# Substitutions in an antibody Fv against a cyanobacterial nucleotidyl transferase domain protein

The surface this Fv covers is mostly helical, mixing charged side chains with leucines, an isoleucine and a tryptophan from an adjoining loop. It belongs to a polymerase nucleotidyl transferase domain-containing protein from Cyanophyceae.

Target: MNINQLIQEKREEIIMIAAKHGASNLRIFGSVARGEADENSDLDLLIDYDSKKRSPWFPLRLIRELETLLGCKVDIVTEQGLKDRIKERVLQEAMRL

Starting Fv: VH: QVQLVQSGAEVKETGESLNISCKVSGNSFNDYIVSWVRQMPGNGLEWMGRILLFLSASNYRPSFQGHVTISADKSTSTAYLQWRSLKASDTAMYYCAREPSDFDDEGSEDDYGIIWGQGTMVTVSS VL: EIVMTQSPLTLPVTPGAPASISCRSSQSLYRYEDFSLLDWYLQKPGQSPQLLIYLASNRASGVPDRFSGSGSGTDFTLKISRVEAEDVGVYYCMQNQLLDDFGQGTRLEIK

Predicted structure:
């Protein structure tokens, strides 16, 4: 099972789930974006979201739905959630989903 | 208002198959996560697995993998918990449960909790 | 996987007395903008579980003022200032409505 192939196969479903949770502009970073992922790798997603309508549980339910869909661990961050030290690197390697 | 209505109590024998259901009704039905939770007599709550109702994507607690099947019929907004061959240790109360979305365009904040079905008692005699 | 550990597992209480239930998680439940992702549920005899406290300290709609939650990170407490007969049942902590991370339950009994 190739995580890159799975992500491409499920691309529309990932975007639909994210939109349901108020998330948009999905970008992949980390090992998947660098081409270093294996079958145990996490999916790291950088997103935008609508803060005016965010529930206090965001993004936990989004993560759970994506993990159920994909069968792998998913981490979600925003630009605000990135530490200054790594922010430039993440934005540079990020690949639009 | 979202409601989960489960099928009625079942009395079965070891080795029989069983399919119990959980119908989700309410405002919007196309975005539900439904989980199944077991409660053995005198014991606590034990998560079994979940399904994304309209995508029919599911995952399981490893101890239940292969013993039960979780499925859905999105046209009826119904989730199912199925056994091919019941064991006496399957005697338990089974709940379905639904989680709301993180985000609601209509601004409904009241639906932040898990919504539980009424439970289905399954009794398996040897 | 996060392990949720409750204590005590059985809590006999004299009517009108206070009660306190502890929940400890194996990992911090602090995430995303200072939220402690811990909920409390009560399962009364013969009923489905019902939400009492969400995000460690917020009472759900219709929950009496005698119930309060506190804590953060890995250590959480549910308190009942004066136990009433209707409070009997099993209390569960769980991570932020994640059904797969239940505590073992605390059975509250009137003695």
């Amino acid at each position: 099972m190739n995580i890159n192939q799975l992500i491409q196969e499920k691309r529309e479903e990932i975007i639909m789930i994210a939109a349901k949770h108020g998330a948009s502009n999905l970008r992949i970073f980390g090992s998947v974006a660098r081409g270093e992922a294996d079958e145990n790798s996490d999916l790291d997603l950088l997103i935008d979201y609508d803060s005016k309508k965010r529930s206090p549980w965001f993004p936990l339910r989004l993560i759970r739905e994506l993990e159920t869909l994909l069968g792998c661990k998913v981490d979600i961050v925003t630009e605000q959630g990135l530490k200054d030290r790594i922010k430039e690197r993440v934005l540079q390697e990020a690949m639009r989903l | 208002q979202v409601q989960l209505v489960q099928s009625g109590a079942e009395v079965k024998e070891t080795g029989e198959s069983l399919n119990i259901s959980c119908k989700v009704s309410g405002n919007s039905f196309n975005d539900y996560i439904v989980s199944w939770v077991r409660q053995m007599p005198g014991n606590g709550l034990e998560w079994m697995g979940r399904i994304l109702l309209f995508l029919s994507a599911s995952n399981y607690r490893p101890s239940f993998q292969g013993h039960v099947t979780i499925s859905a019929d999105k046209s009826t907004s119904t989730a199912y918990l199925q056994w091919r061959s019941l064991k006496a240790s399957d005697t338990a109360m089974y709940y379905c449960a639904r989680e709301p979305s993180d985000f609601d365009d209509e601004g409904s904040e009241d639906d932040y909790g898990i919504i539980w079905g009424q439970g289905t008692m399954v009794t398996v005699s040897s | 996987e996060i392990v949720m550990t409750q204590s005590p597992l059985t809590l006999p209480v004299t009517p009108g007395a206070p009660a306190s239930i502890s929940c400890r998680s194996s990992q911090s439940l602090y995430r995303y903008e200072d939220f402690s992702l811990l909920d409390w549920y009560l399962q009364k005899p013969g009923q489905s579980p019902q939400l009492l406290i969400y995000l460690a300290s917020n009472r759900a709609s219709g929950v009496p003022d005698r119930f309060s939650g506190s804590g953060s990170g890995t250590d959480f407490t549910l308190k009942i200032s004066r136990v009433e007969a209707e409070d009997v049942g099993v209390y569960y902590c769980m991570q932020n409505q994640l059904l797969d991370d239940f505590g073992q339950g605390t059975r509250l009994e009137i003695k």

All structures and binding outcomes here are computed predictions, not measurements. Binder residues are marked HC (heavy chain) or LC (light chain) and numbered sequentially along each chain; unmarked residues are the target's. Each mutant is built on the incumbent, the best design so far.

## Mutant 1

Changing HC serine 101 to isoleucine, HC aspartate 102 to serine and LC arginine 31 to tyrosine is predicted to be neutral for binding. In CDR-H3, HC Ser102 gives up hydrogen bonds to His21, Ser55 and the backbone of Arg61 and Leu62. In CDR-L1, LC Tyr31 settles against Pro59 and Leu60, perhaps compensating. The starting design stays.

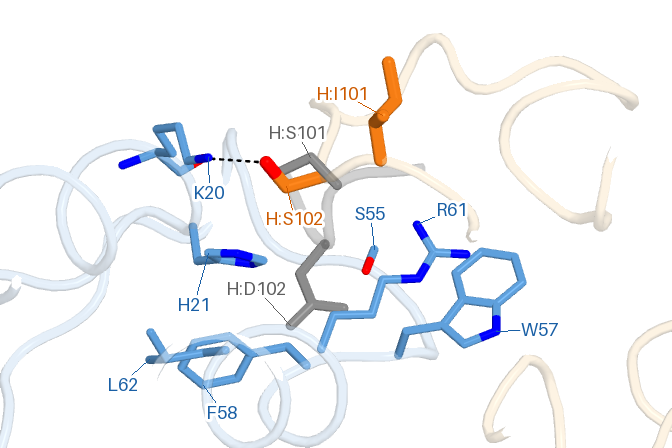
HC serine 101 to isoleucine and aspartate 102 to serine, with old side chains gray, new ones orange, and target residues including His21, Ser55 and Arg61 blue. Each close-up shows one of several predicted models, with close polar atoms joined by dashes; some don't hold up in repeat predictions, and the text doesn't count them.

## Mutant 2

When modelled, HC leucine 52 to proline with HC glutamate 99 to alanine hurts binding badly. No reliable complex emerges, so any explanation is inference. Alanine cannot keep the CDR-H3 salt bridge to Arg64, and proline may distort CDR-H2 where leucine lies against Glu65 and Thr68.

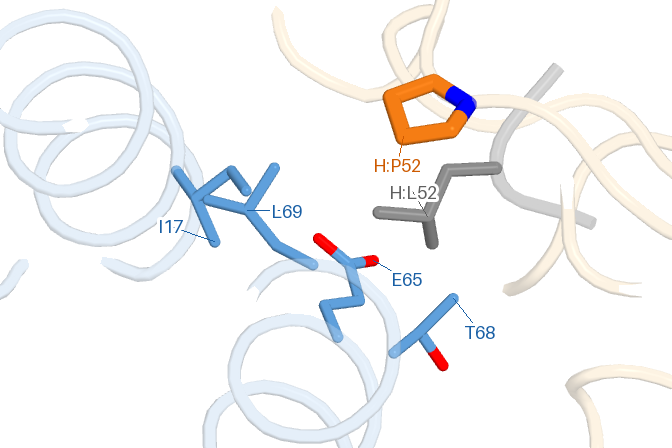
HC leucine 52 to proline, with Glu65 and Thr68.

## Mutant 3

If the binder takes HC isoleucine 33 to lysine and HC aspartate 102 to valine, the complex is expected to form far less readily. Its geometry is uncertain. Lysine replaces a compact CDR-H1 side chain resting on Glu65, and valine cannot hydrogen-bond to His21; either could be responsible.

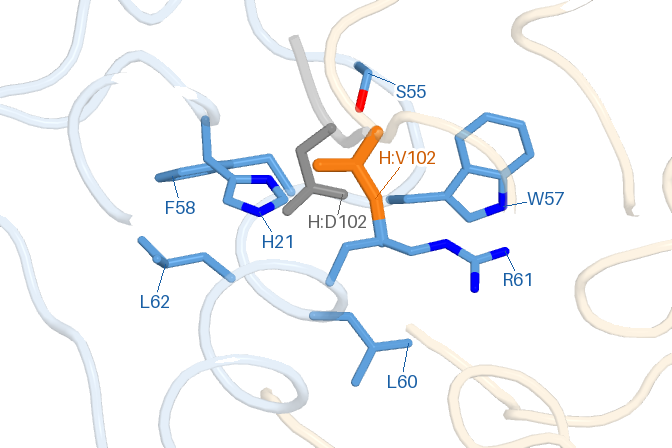
HC aspartate 102 to valine, with His21, Ser55 and Arg61.

## Mutant 4

With HC leucine 52 to serine, HC glutamate 99 to aspartate and HC aspartate 102 to tyrosine, predicted association deteriorates sharply. The Fv cannot be placed reliably. The shorter acid may fall short of Arg64, though lost leucine packing or a bulky ring near His21 could also matter.

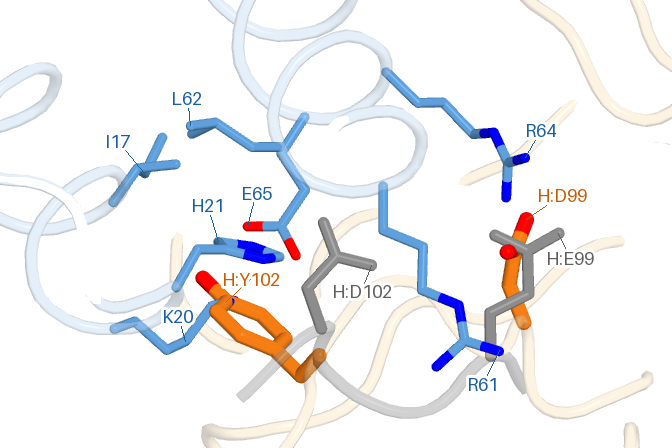
HC aspartate 102 to tyrosine and glutamate 99 to aspartate, laid onto the earlier pose, with His21, Arg61 and Arg64.

## Mutant 5

HC tyrosine 112 to aspartate plus LC leucine 37 to aspartate, against the incumbent: predicted binding is far better, and both are carried forward. The CDR-H3 tyrosine's packing against Pro56 and Trp57 disappears, and both new aspartates only graze the target.

The gains lie elsewhere. HC Arg50 hydrogen-bonds to Thr68, LC Arg31 forms a salt bridge with Glu67, and LC Leu55 meets Leu60. Removing bulk may let the Fv reseat, or added negative charge may suit the helix carrying Arg61 and Arg64, but neither substitution can be credited alone.

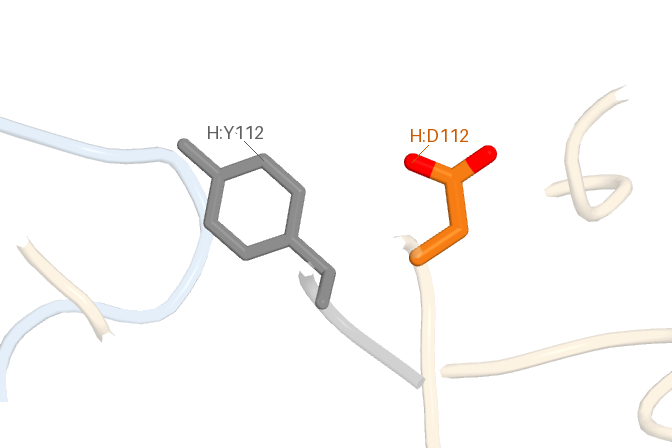
HC tyrosine 112 to aspartate, with the old binder laid onto the new pose.

## Mutant 6

Here is how HC phenylalanine 103 to asparagine with HC aspartate 112 to leucine fares: predicted binding is about the same, so the incumbent stands. CDR-H3 loses the ring's contacts with Lys20, His21, Gly22 and Lys53. Possibly offsetting this, the HC Leu112 backbone hydrogen-bonds to Trp57 and HC Glu99 gains a salt bridge to Arg61.

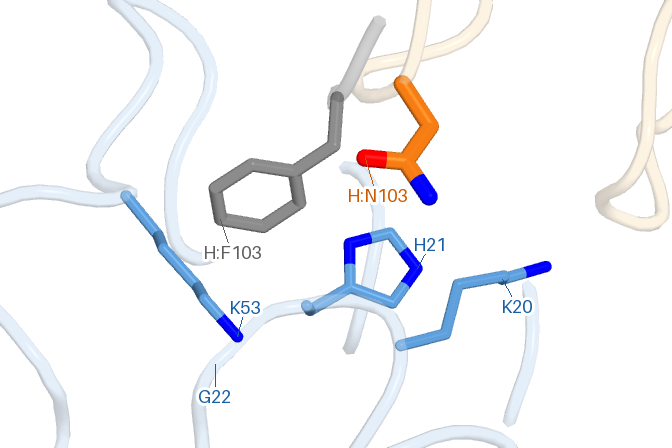
HC phenylalanine 103 to asparagine, with Lys20, His21 and Lys53.

## Mutant 7

Combining HC leucine 52 to arginine, LC leucine 55 to asparagine and LC glutamine 97 to lysine is predicted to be highly detrimental. There is no trustworthy structure to inspect. Leucines that touch Glu65 and Leu60 are removed, and the added positive charges may be unwelcome near the target's basic residues.

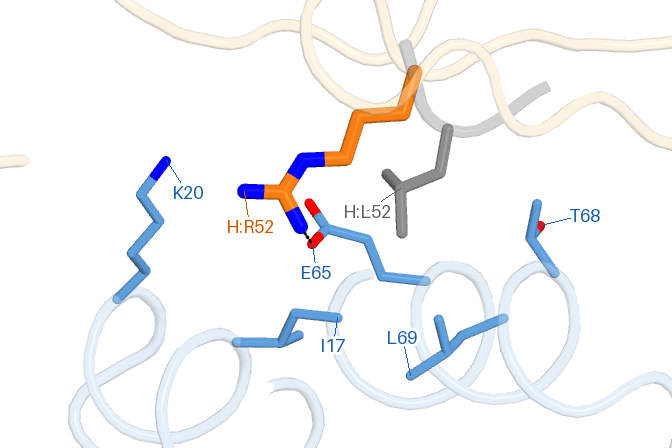
HC leucine 52 to arginine, with Lys20, Glu65 and Thr68.

## Mutant 8

In the calculation, HC aspartate 102 to glutamine with LC phenylalanine 35 to tyrosine neither helps nor hurts binding, and is not kept. HC Gln102 exchanges the His21 hydrogen bond for packing against Lys20 and His21, while LC Tyr35 merely brushes Leu60. That hydrogen bond appears dispensable.

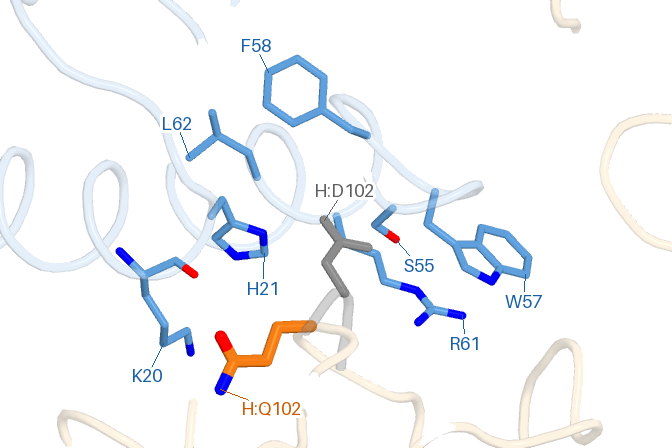
HC aspartate 102 to glutamine, with Lys20, His21 and Arg61.

## Mutant 9

Given HC serine 58 to threonine, HC aspartate 112 to leucine and LC phenylalanine 35 to isoleucine, the complex is expected to form more readily. This becomes the incumbent. The new side chains only skim Thr68, Arg61 and Leu60, respectively.

The benefit looks indirect: HC Pro100 and LC Leu55 now lie against Trp57, and the LC Gln97 backbone hydrogen-bonds to Arg64. HC Leu112 also appears in the neutral mutant 6, so its own contribution is unclear.

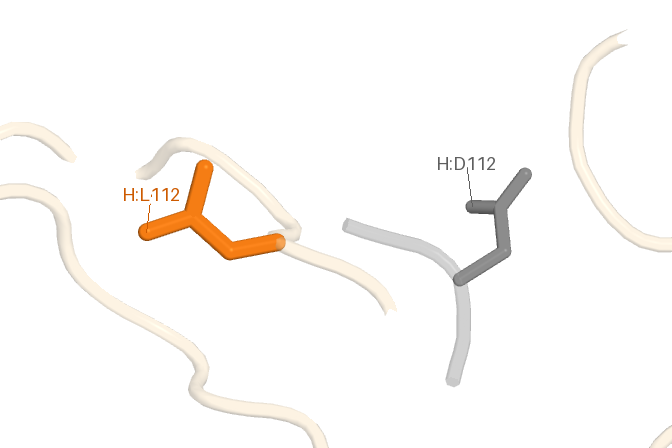
HC aspartate 112 to leucine, with the old binder laid onto the new pose.

## Mutant 10

With HC phenylalanine 54 to tryptophan, HC phenylalanine 103 to asparagine and LC aspartate 100 to serine, predicted association holds, and the incumbent remains. The larger CDR-H2 ring reaches Met16 and Ile17, while HC Asn103 keeps Lys20 but loses His21. CDR-L3 surrenders its salt bridge and backbone hydrogen bonds to Arg64, but LC Asp37 pairs with that arginine, plausibly standing in.

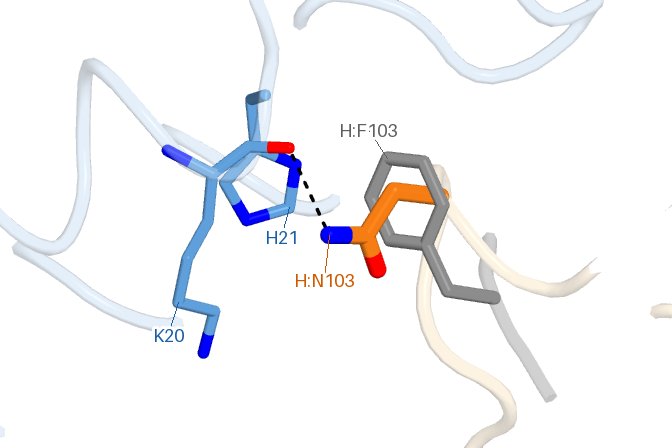
HC phenylalanine 103 to asparagine, with Lys20 and His21.

## Mutant 11

HC aspartate 104 to glycine plus HC serine 108 to threonine, against the incumbent: computed binding is worse. Neither CDR-H3 position touches the target consistently, before or after, yet HC Phe103 loses contact with His21. The loop's shape or flexibility may have changed.

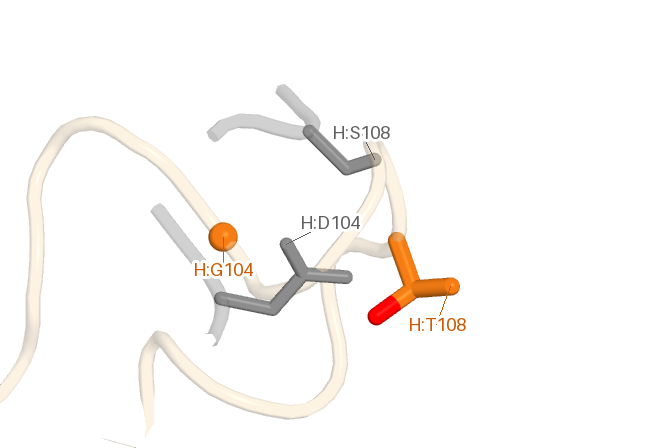
HC aspartate 104 to glycine and serine 108 to threonine, with the old binder laid onto the new pose.

## Mutant 12

The verdict on HC arginine 50 to lysine, HC leucine 55 to methionine and LC leucine 98 to glutamine is weaker predicted binding. HC Lys50 still touches Thr68 but lacks arginine's hydrogen bond, and polar LC Gln98 leaves Gly71 and Cys72. CDR-L3 also loses its backbone hydrogen bonds to Arg64. HC Met55 keeps Glu13 and Ile17 and adds Leu69, making it the least obvious culprit.

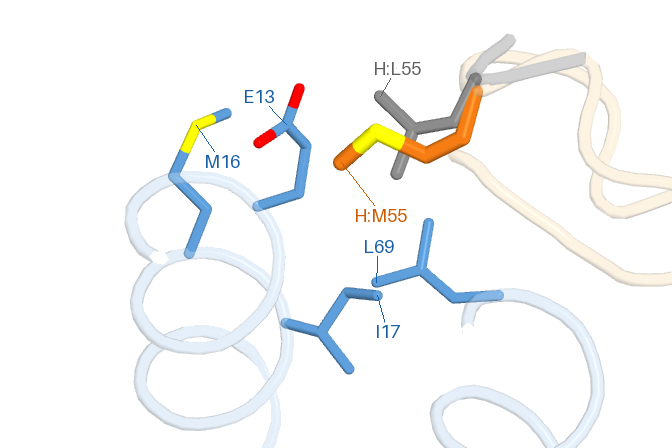
HC leucine 55 to methionine, with Glu13, Ile17 and Leu69.

## Mutant 13

Changing HC arginine 50 to threonine, HC glutamate 109 to alanine and LC arginine 31 to lysine is predicted to be severely detrimental. LC Lys31 preserves the Glu67 salt bridge, and HC position 109 has no lasting contact either way. Suspicion falls on HC Thr50, apparently too short to reproduce arginine's hold on Arg64 and Thr68.

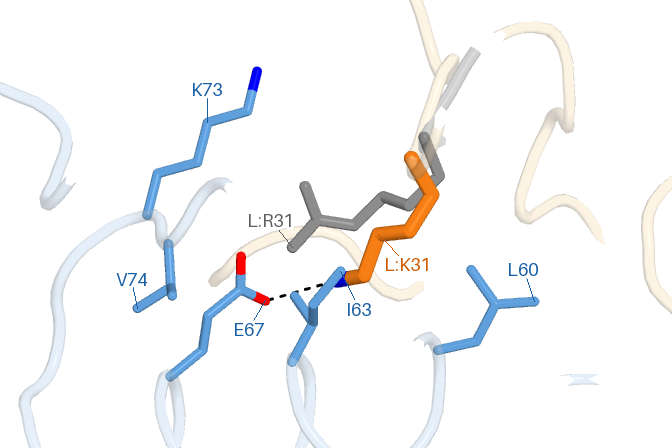
LC arginine 31 to lysine, with Leu60, Ile63 and Glu67.

## Mutant 14

Modelled as a pair, HC phenylalanine 54 to tryptophan and HC phenylalanine 103 to asparagine neither help nor hurt binding, and are not kept. Tryptophan gains Met16, Ile17 and Lys20 as asparagine largely relinquishes Lys20 and His21, possibly an even trade. Mutant 10 differs only at LC position 100 and fares similarly, suggesting that the aspartate there is replaceable.

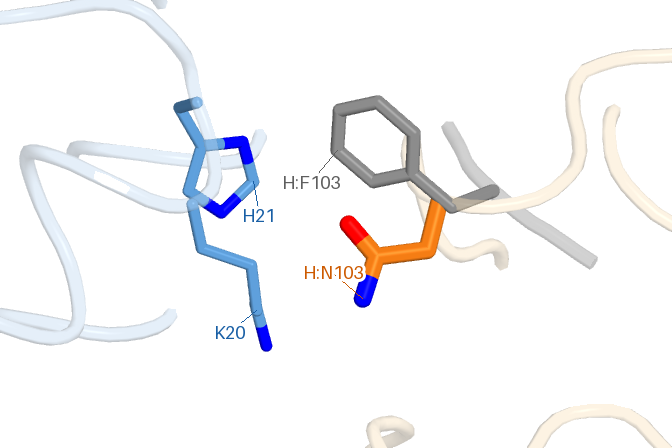
HC phenylalanine 103 to asparagine, beside Lys20 and His21.

## Mutant 15

If the Fv takes HC isoleucine 33 to threonine and LC asparagine 96 to aspartate, the complex is expected to form far less readily. Locally both look attractive: threonine hydrogen-bonds to Glu65, and the CDR-L3 aspartate pairs with Arg61 and Arg64. But the Fv shifts, breaking the hydrogen bonds from HC Arg50 to Thr68 and HC Asp102 to His21, which may outweigh those gains.

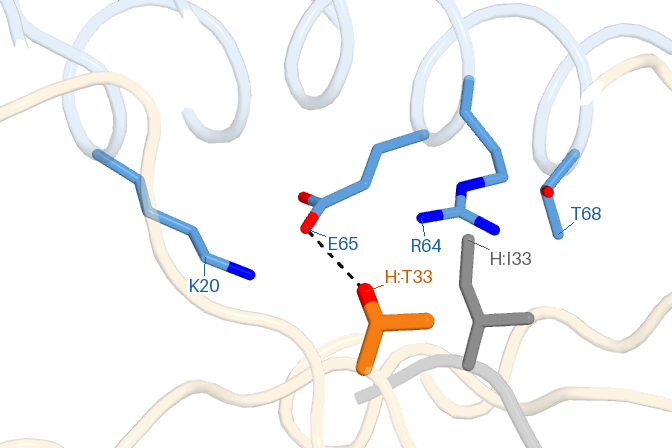
HC isoleucine 33 to threonine, with Arg64 and Glu65.

## Mutant 16

With HC isoleucine 51 to leucine, HC leucine 52 to valine and HC aspartate 111 to glutamate, predicted association holds, leaving the incumbent in place. HC Val52 touches Glu65 and Thr68, while the other two make no stable contact. The Fv shifts, and CDR-H1 reaches Arg61 as HC Phe54 reaches Met16. HC Arg50 loses its Thr68 hydrogen bond here too, so that loss alone need not be costly.

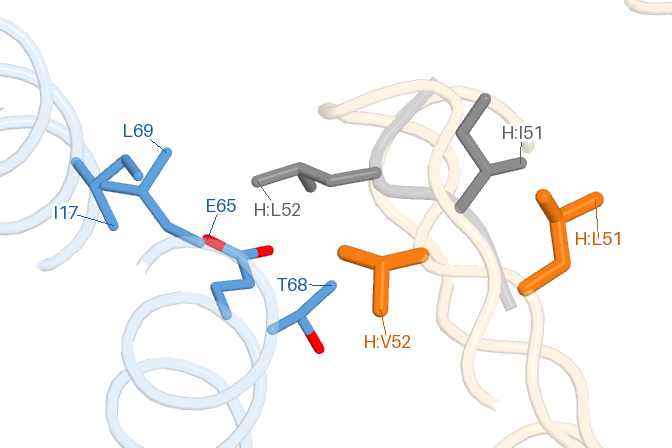
HC leucine 52 to valine and isoleucine 51 to leucine, with Glu65 and Thr68.

## What the predictions favor

The best design is mutant 9, carrying HC Thr58, HC Leu112, LC Ile35 and LC Asp37. It is predicted to bind far better than the starting Fv, with moderate confidence in its interface.

Final Fv: VH: QVQLVQSGAEVKETGESLNISCKVSGNSFNDYIVSWVRQMPGNGLEWMGRILLFLSATNYRPSFQGHVTISADKSTSTAYLQWRSLKASDTAMYYCAREPSDFDDEGSEDDLGIIWGQGTMVTVSS VL: EIVMTQSPLTLPVTPGAPASISCRSSQSLYRYEDISDLDWYLQKPGQSPQLLIYLASNRASGVPDRFSGSGSGTDFTLKISRVEAEDVGVYYCMQNQLLDDFGQGTRLEIK

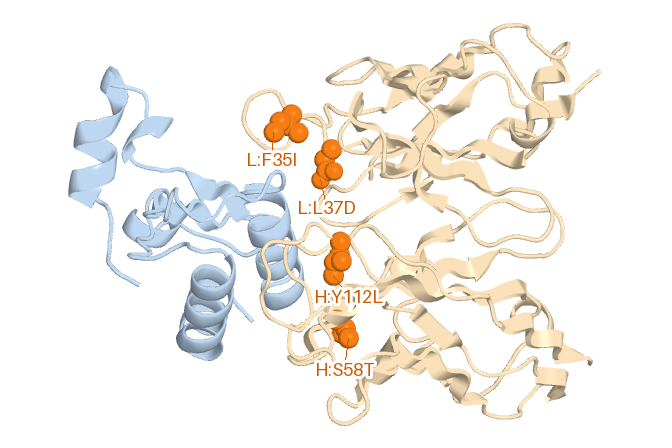
The final complex, with the target pale blue, the binder pale orange and the substituted side chains as orange spheres.

The predictions favor acids and backbone hydrogen bonds around Arg64, supplied by HC Glu99 and CDR-L3, and a long arginine at HC 50 reaching Thr68. Around these they favor nonpolar packing: HC Ile33 and leucine or valine at HC 52 against Glu65, HC Pro100 and LC Leu55 against Trp57, and LC Leu98 against Gly71 and Cys72. A basic residue at LC 31 complements Glu67.

Both improvements include replacing an aromatic, at HC 112 or LC 35, with something smaller. HC 102 tolerates serine or glutamine, and HC 103 asparagine, at least alongside their companion substitutions.

Because substitutions always come in groups, the warnings are provisional. The predictions disfavor shortening HC Arg50 or HC Glu99, putting polar residues at HC 33, HC 52, LC 55 or LC 98, and adding salt bridges at the expense of the surrounding fit.